User: Here are the two chains. The target is the ATP synthase F1 complex delta/epsilon subunit N-terminal domain-containing protein from Aquificales, possibly one domain of a longer chain.
Target: MRYLELKLITPELEKSLRIKFISLEDKLGSFSIFPNHTKFITELIRSIGHFIDERNDFFYIAHDHGFLKVEKNVVLIVTRAVVIGKSVEELKEELNEKLKRITTYERDLRKSIETFEKVILKRLAEIEKGE
Starting binder, a 94-residue minibinder: MKKVKVKVEVSPGEYKDTEIDVEDLKDQVEILEKVVKNVKSTKPFRMVPPEVPGVHEALYVFVKDKAIYFTKDISLAKNKREVLEAFRELLKSL

Structure prediction before any mutation:
Amino acid sequence: MRYLELKLITPELEKSLRIKFISLEDKLGSFSIFPNHTKFITELIRSIGHFIDERNDFFYIAHDHGFLKVEKNVVLIVTRAVVIGKSVEELKEELNEKLKRITTYERDLRKSIETFEKVILKRLAEIEKGE
Amino acid sequence: MKKVKVKVEVSPGEYKDTEIDVEDLKDQVEILEKVVKNVKSTKPFRMVPPEVPGVHEALYVFVKDKAIYFTKDISLAKNKREVLEAFRELLKSL
């Protein structure tokens, strides 16, 4: 069995998992990534996807709007927040709580949030050029 | 390195002929079977493009008239049981 490397990057988290399959959603609709997928780049909408891990266990993945790149069996997701679990309702609550903390209750960090967005955009540009 | 011919729906009613490695097809079908069994809502399962260049929409695999189709045929997607049976029949034929 071939597999993918799922890389998740947020301001607080950098996580990597071995998976067999992931389904996600952009503005045009849902799509799936199997191993040996062609190069693919898109913008994810805030949504809940799902994946099969290396042990054949099923998980949901809830995430904010973000950047997706698929190349050479690496699925890279860059977003403000991501949560993984088995319950859609719990993940919706967890994602919403994370996003509240980022946007509403950290007003003294407003300039830092704007700088953070610039850092994310710079990282996306570096990933595209580093090929 | 056995290949089978498949048809992929690239737009409503429009199919593209292509080939897929039999072992890759078996792996994809087994993974999709697991997904169909576990998905609790229709929204996350709504669109699943296979490993076919230029296709980004959800597709189902079934056998019809001895051909293998990747399609958005919603009549096959209305019932998890029907989809799972089509997967099992395809795996037996490979």
Where does the binder sit?

Model: Structures and binding outcomes here are all computed; none has been measured. In the starting model, the binder's helix 1 lies over a greasy patch of the target. Binder Ile31 rests on the target's Lys20, Phe21 and Phe34, binder Val35 on Phe21 and His50, and binder Asn38 on Phe58. At the top of that helix, binder Asp24 forms a salt bridge with target Arg2. A long binder loop, roughly residues 45 to 58, runs near the target's strand from Ser30 to Ile33 and the loop after it, through Lys39. This start is the first working design.

User: Start with helix 1. What does histidine in place of Asn38, near the helix's end, do?

Model: This mutant scores far below the working design, which stays unchanged. Asn38 sits against the target's Phe58, but with histidine the model no longer settles on a reliable placement for the binder. Histidine's ring is bulkier than asparagine's small amide, so a poorer fit there is a plausible reason.

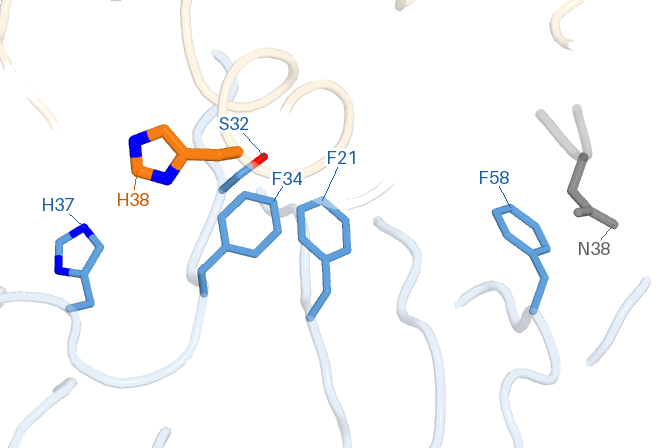
Histidine in place of Asn38 in orange, the old asparagine in gray, and target residues including Phe58 and Phe34 in blue, drawn in the earlier design's pose. Dashes in these pictures mark polar contacts in a single prediction; the text counts only contacts that most of the models share.

User: Next, three edits together: glutamate in place of Asp24 on helix 1, glutamate in place of Pro53 in the loop, and serine in place of Ala86 on helix 2.

Model: The mutant is a far better predicted binder and becomes the working design. Glu24 keeps the negative charge on a longer side chain, though in this model it only grazes the target's Pro35 and Asn36, and the salt bridge with Arg2 is absent. Residues 53 and 86 have no steady target contact before or after. Elsewhere, binder Arg46 now rests on Ser30 and binder Ala58 on Phe31. The contacts don't say which edit deserves the credit.

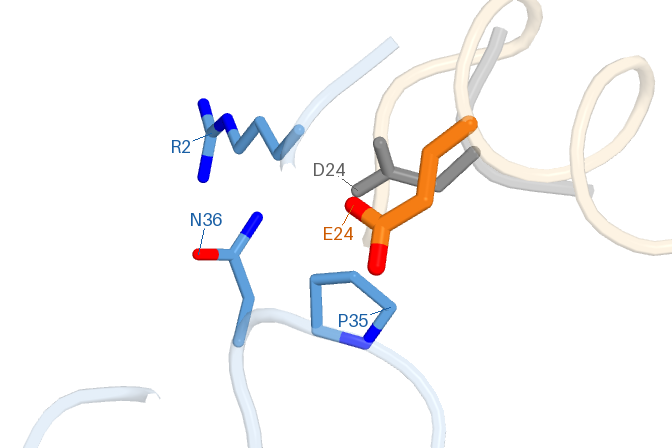
Glutamate in place of Asp24, with the target's Arg2, Pro35 and Asn36.

User: From there, methionine in place of Gln28, phenylalanine in place of Ile31, and methionine in place of Glu57. The first two are on helix 1, the third in the loop.

Model: As a set, they are predicted to be strongly deleterious, so none is kept. Met28 still covers the target's Phe34, as Gln28 did. Phe31 keeps Lys20, Phe21 and Phe34 but trades Met1 for Ile52. Residue 57 has only glancing contact either way. Meanwhile, binder Leu32 loses Phe34 and binder Val35 loses Ile52. The larger aromatic ring at 31 may crowd its neighbours, but the trio doesn't isolate it.

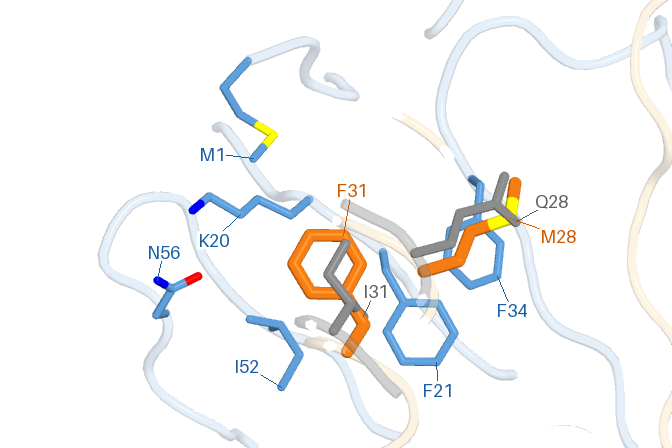
Phenylalanine in place of Ile31 and methionine in place of Gln28, near the target's Lys20, Phe21, Phe34 and Ile52.

User: What about lysine in place of Ile31, combined with tyrosine in place of Pro49 and aspartate in place of Glu51, both in the loop?

Model: The mutant scores far below the working design, and the edits are dropped. Ile31 had been resting on the target's Met1, Lys20, Phe21 and Phe34; Pro49 and Glu51 had both been touching Thr38. No dependable placement survives. A positive charge at 31 should suit neither the greasy surface nor nearby Lys20, though the other two edits may share the blame.

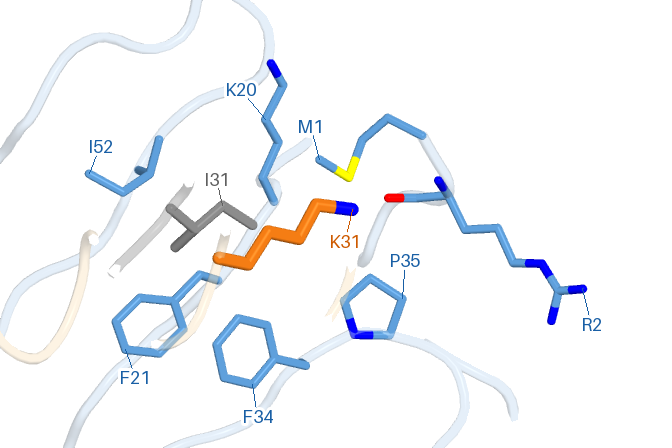
Lysine in place of Ile31, with the target's Met1, Lys20, Phe21 and Phe34, drawn in the earlier design's pose.

User: Now a single edit on helix 2: proline in place of Lys80.

Model: It is predicted to be very harmful, and the working design stands. Residue 80 has no steady target contact in either model, so the likelier problem is the binder's own fold: proline tends to disrupt helices. The interface also rearranges, with binder Ile31 losing Met1 and binder Val35 losing Ile52, while binder Leu32 picks up Phe21.

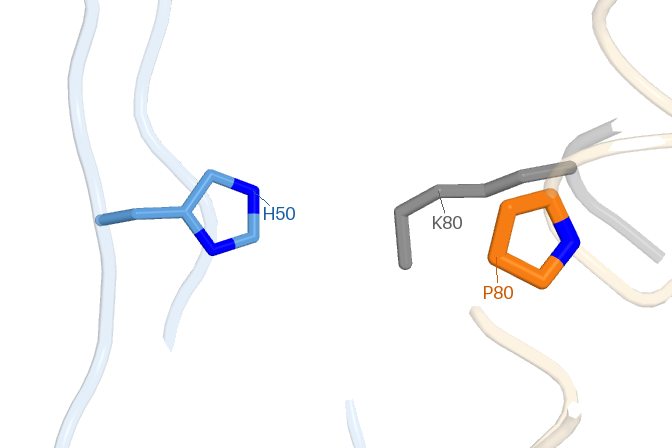
Proline in place of Lys80 on helix 2, with the target's His50 the only target residue drawn.

User: And alanine in place of Ser11, on the binder's first strand?

Model: This one scores above the working design and replaces it. The contacts don't explain why. Residue 11 touches nothing on the target, and elsewhere more contacts disappear than appear: binder His56 gains Lys39, while Arg46, Val48 and Glu51 lose Ser30, Ile33 and Thr38 respectively. An effect within the binder itself is possible, but the contacts alone can't show it.

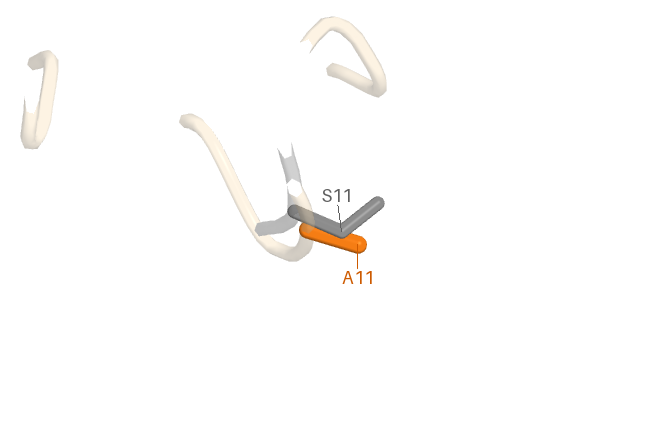
Alanine in place of Ser11, too far from the target for any of its residues to be drawn.

User: With Ala11 in place, try three loop edits: isoleucine in place of Phe45, tryptophan in place of Glu51, and isoleucine in place of Val55.

Model: Together they bind far more weakly by prediction, and the working design doesn't change. Phe45 had been lying against the target's Ser32; Ile45 only skims Ser30 and Ser32. Trp51 loses the light touch Glu51 had on His37 and Thr38, and residue 55 gives up its backbone hydrogen bond to Thr38. Losing the aromatic ring at 45 may matter, but this set can't separate the three.

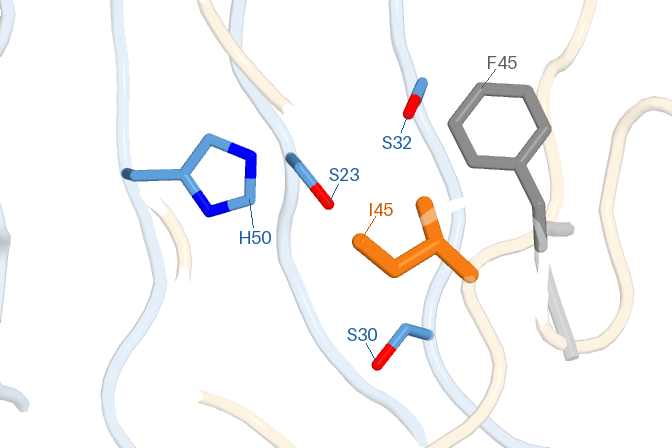
Isoleucine in place of Phe45, near the target's Ser30 and Ser32, with the old binder laid onto the new pose.

User: What if glycine goes in place of His56, also in the loop?

Model: That edit is predicted to be neutral, so the working design keeps His56. The histidine side chain hydrogen-bonds to the backbone of the target's Lys39 and rests on that residue. Glycine has no side chain to do either and merely brushes Lys39 and Phe40, while binder Glu51 gains contact with Thr38. The histidine's contacts therefore look dispensable.

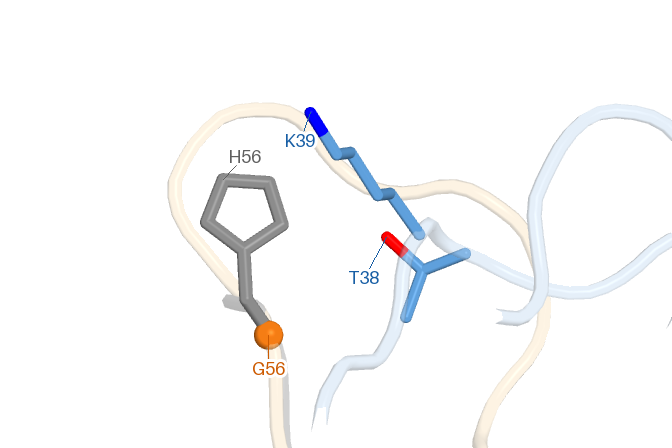
Glycine in place of His56, beside the target's Thr38 and Lys39.

User: Back on helix 1, does glutamate in place of Lys34 reverse anything important along with the charge?

Model: Apparently not: the mutant scores level with the working design, which is retained. Lys34 lies on the target's Ile52 and Asn56 and hydrogen-bonds to Asn56's backbone. Glu34 keeps only Ile52. This position seems to tolerate either charge, perhaps because contact with Ile52 doesn't depend on it.

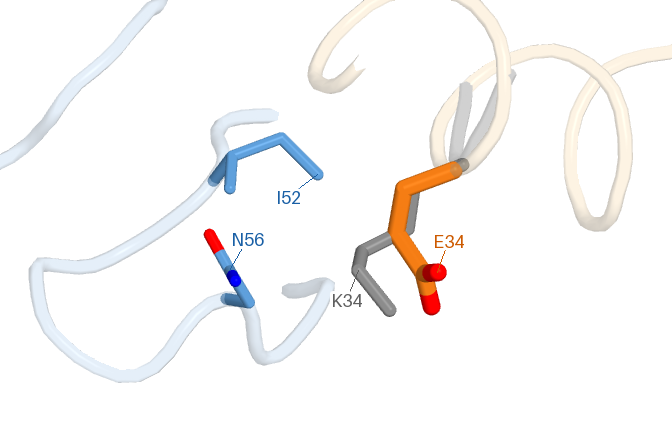
Glutamate in place of Lys34, with the target's Ile52 and Asn56.

User: How about asparagine in place of Glu57, by itself?

Model: It is a much poorer predicted binder and isn't adopted. That is surprising from the contacts alone, since Glu57 only grazes the target's Phe40. Even so, the model with Asn57 finds no trustworthy placement. The edit removes a negative charge and shortens the side chain, but nothing shows which change matters.

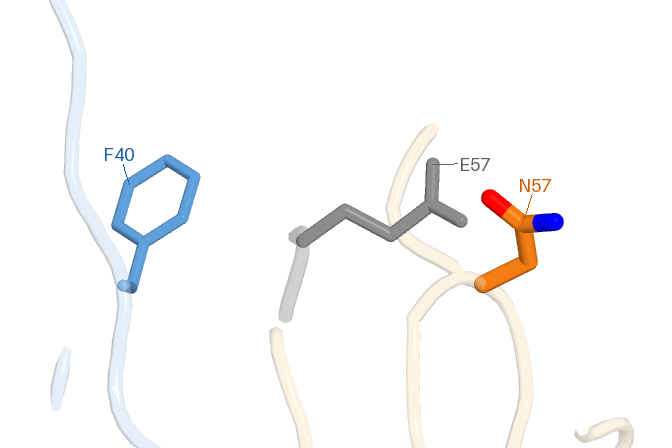
Asparagine in place of Glu57, near the target's Phe40, drawn in the earlier design's pose.

User: Next in the loop, leucine in place of Pro49.

Model: No real difference is predicted, and Pro49 remains. Both residues share a backbone-to-backbone hydrogen bond with the target's Thr38, though leucine loses proline's side-chain packing there. Binder Met47, Val48 and Glu51 gain Ser32, Ile33 and His37, while binder Ala58 loses Phe31. Keeping the backbone link may be what makes the swap tolerable.

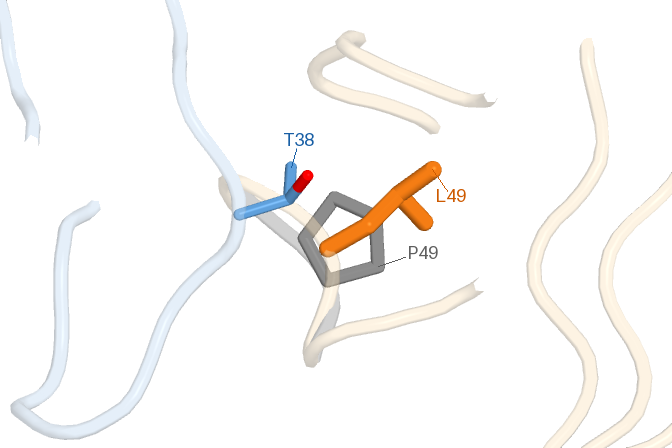
Leucine in place of Pro49, against the target's Thr38.

User: Since glycine was tested at 56, what about glutamine in place of His56?

Model: Glutamine is predicted to be severely harmful there, and the edit is rejected. The side chain's links to the target's Lys39 vanish, but glycine lost them harmlessly, so that can't be the whole story. Here the loop also rearranges: residue 56 makes a backbone hydrogen bond to Thr38, binder Val55 loses its own, and binder Val48 swaps His37 and Thr38 for Ile33. The disturbed loop is a more likely culprit than the missing histidine.

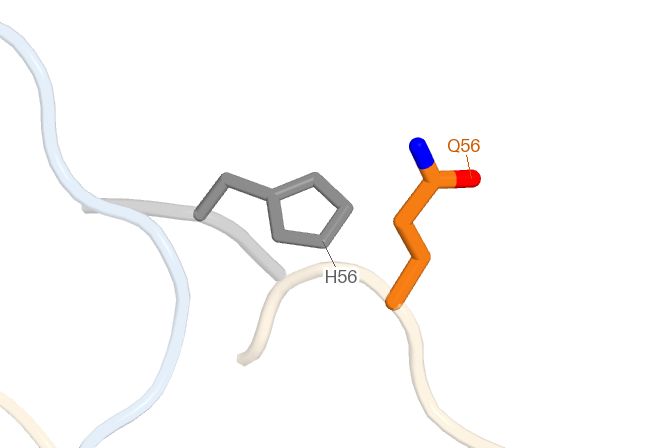
Glutamine in place of His56, with the old binder laid onto the new pose and no target residue close enough to be drawn.

User: And aspartate in place of Pro49?

Model: This mutant scores far below the working design, which carries on unchanged. Asp49 loses the backbone pairing with the target's Thr38 and only skims Asn36, His37 and Thr38. The whole binder shifts, and binder Leu32 comes off Phe34. Leucine was tolerated here, so the charge, rather than the loss of proline as such, may be the trouble.

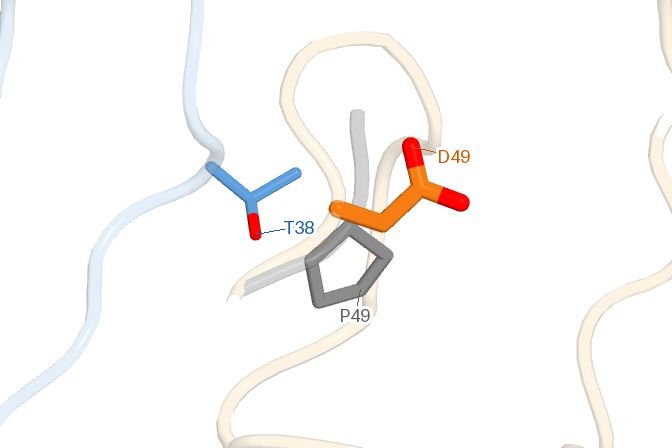
Aspartate in place of Pro49, near the target's Thr38.

User: Another set: glutamine in place of Asp21 on strand 2, valine in place of Pro49, and phenylalanine in place of Glu57.

Model: The combination is predicted to be highly deleterious, so all three edits are set aside. Asp21's salt bridge with the target's Arg2 is gone, as expected once its charge is removed, and binder Glu24 loses its own bridge to Arg2. Val49 and Phe57 make no steady contact, the backbone link to Thr38 disappears, and the binder shifts. The damage can't be assigned to one edit.

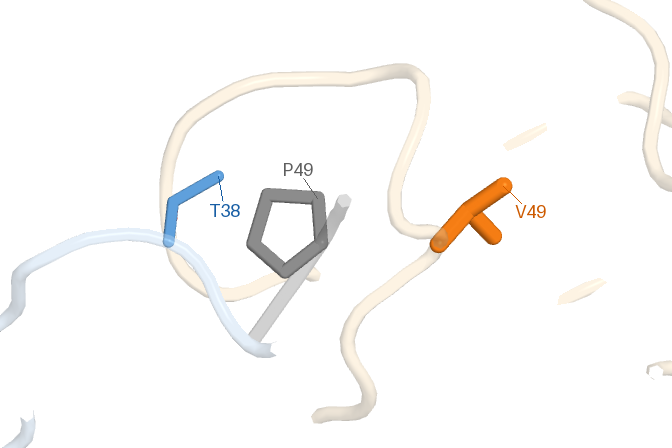
Valine in place of Pro49, near the target's Thr38.

User: Does valine in place of Phe45 do any better or worse on its own?

Model: It is a poorer predicted binder, though not drastically so, and Phe45 stays. Val45 reaches the target's Ser30 and Phe31 instead of Ser32, and binder Arg46 gains a backbone pairing with Ser30. New contacts evidently don't compensate. The smaller side chain, lacking an aromatic ring, may fill this spot less well.

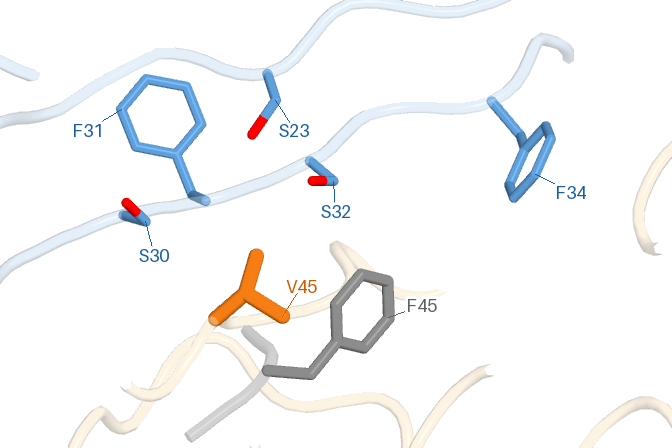
Valine in place of Phe45, with the target's Ser30, Phe31 and Ser32.

User: Now methionine in place of Asp27 on helix 1, with lysine in place of Pro50 and isoleucine in place of Ala58 in the loop.

Model: The trio is predicted to bind more weakly, so the working design holds. Asp27 had been resting on the target's Met1; Met27 just brushes Arg2. Lys50 keeps the same faint contacts as Pro50, and Ile58 still covers Phe31 and Phe40 as Ala58 did. The clearest local loss is at 27, but that doesn't prove it the cause.

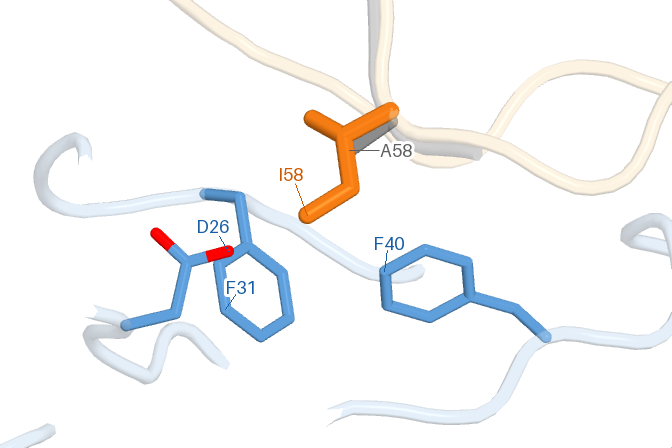
Isoleucine in place of Ala58, with the target's Asp26, Phe31 and Phe40.

User: What about leucine in place of Asp27, lysine in place of Leu32, and tyrosine in place of Arg46, the last one in the loop?

Model: These score far below the working design together, and none is carried forward. Leu27 actually gains contact, covering the target's Met1, Lys20 and Phe21. Lys32, however, abandons Phe34, which would fit a charge replacing a greasy side chain. Tyr46 keeps a hydrogen bond to Asp26 but, being uncharged, cannot keep Arg46's salt bridge. The binder also shifts, so the causes stay entangled.

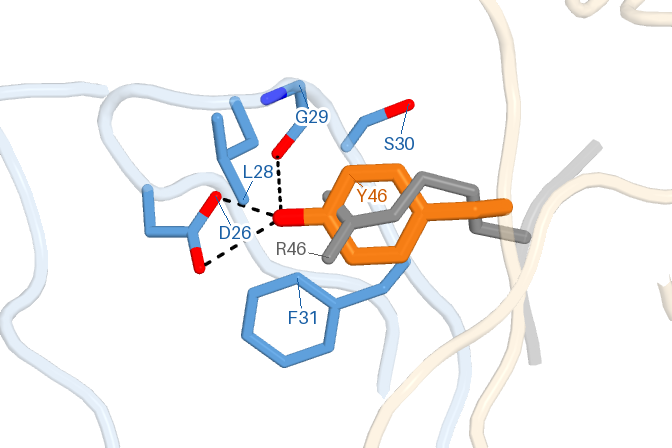
Tyrosine in place of Arg46, with the target's Asp26, Leu28, Gly29, Ser30 and Phe31.

User: On helix 1 again, aspartate in place of Gln28?

Model: It is predicted to be very damaging, and Gln28 is kept. The glutamine lies against the target's Phe34; with aspartate, no convincing placement emerges. A shorter, negatively charged side chain is probably a poor partner for that aromatic surface.

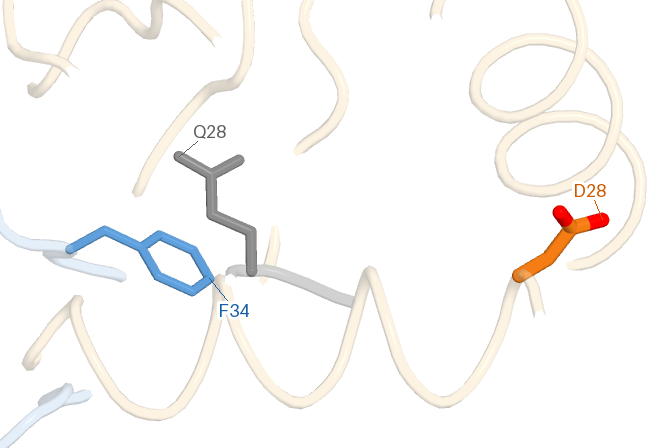
Aspartate in place of Gln28, beside the target's Phe34, drawn in the earlier design's pose.

User: And methionine in place of Glu24, near the top of helix 1?

Model: The prediction is neutral, leaving the working design as it is. In that design, Glu24 forms a salt bridge with the target's Arg2 and a hydrogen bond with Asn36. Met24 gives up both but still rests on Asn36. That remaining contact may be enough, so the polar links don't look essential.

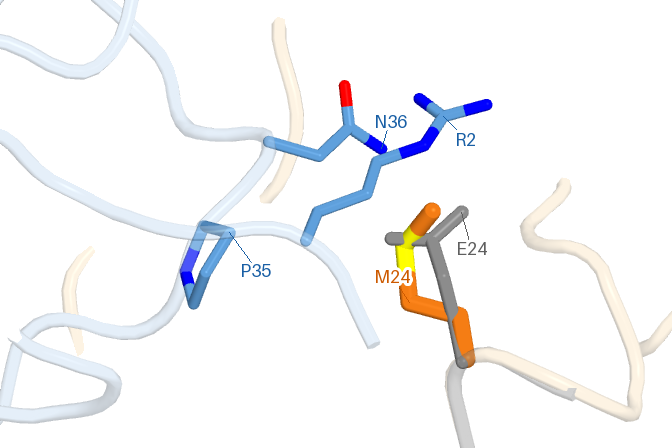
Methionine in place of Glu24, with the target's Arg2, Pro35 and Asn36.

User: So which design comes out on top, and what does this target want from a binder?

Model: The best design is the start plus Glu24, Glu53, Ser86 and Ala11, and it is predicted to bind far more tightly than the start.
Final binder: MKKVKVKVEVAPGEYKDTEIDVEELKDQVEILEKVVKNVKSTKPFRMVPPEVEGVHEALYVFVKDKAIYFTKDISLAKNKREVLESFRELLKSL

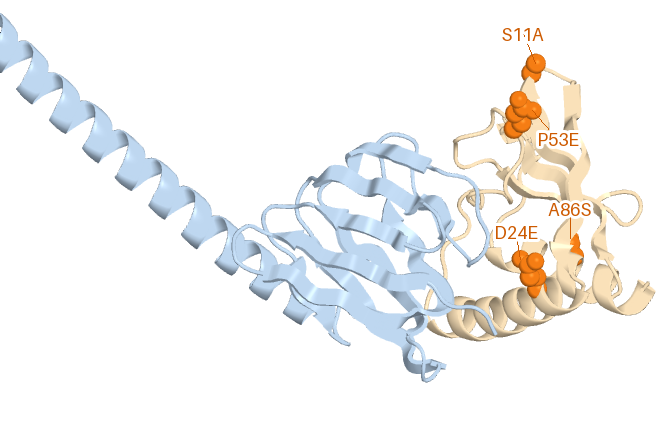
The whole final complex, with the target in pale blue, the binder in pale orange, and the side chains that differ from the start as orange spheres.

The predictions favor a helix that covers the target's Phe21, Phe34 and Ile52 with well-fitted side chains. Keep isoleucine at 31 and leucine at 32; lysine at either appeared only in failing sets, as did phenylalanine at 31. Keep the uncharged glutamine at 28, where aspartate fails alone, and the compact asparagine at 38, where histidine does.

In the loop, keep phenylalanine at 45, since valine alone weakens the prediction. Position 49 accepts proline or leucine beside the target's Thr38, but not aspartate. Position 56 accepts histidine or glycine, but not glutamine. Glutamate at 57 is worth keeping even though its contacts don't explain why. Arg46 pairs sensibly with the target's Asp26, but its replacement was never tested alone; the same caution applies to Asp21 facing Arg2 and to Asp27 on Met1.

Positions 24 and 34 are more forgiving: losing their polar links costs little in the predictions. Away from the interface, avoid proline at 80 in helix 2, and prefer alanine to serine at 11. A binder must hold its own shape as well as meet the target.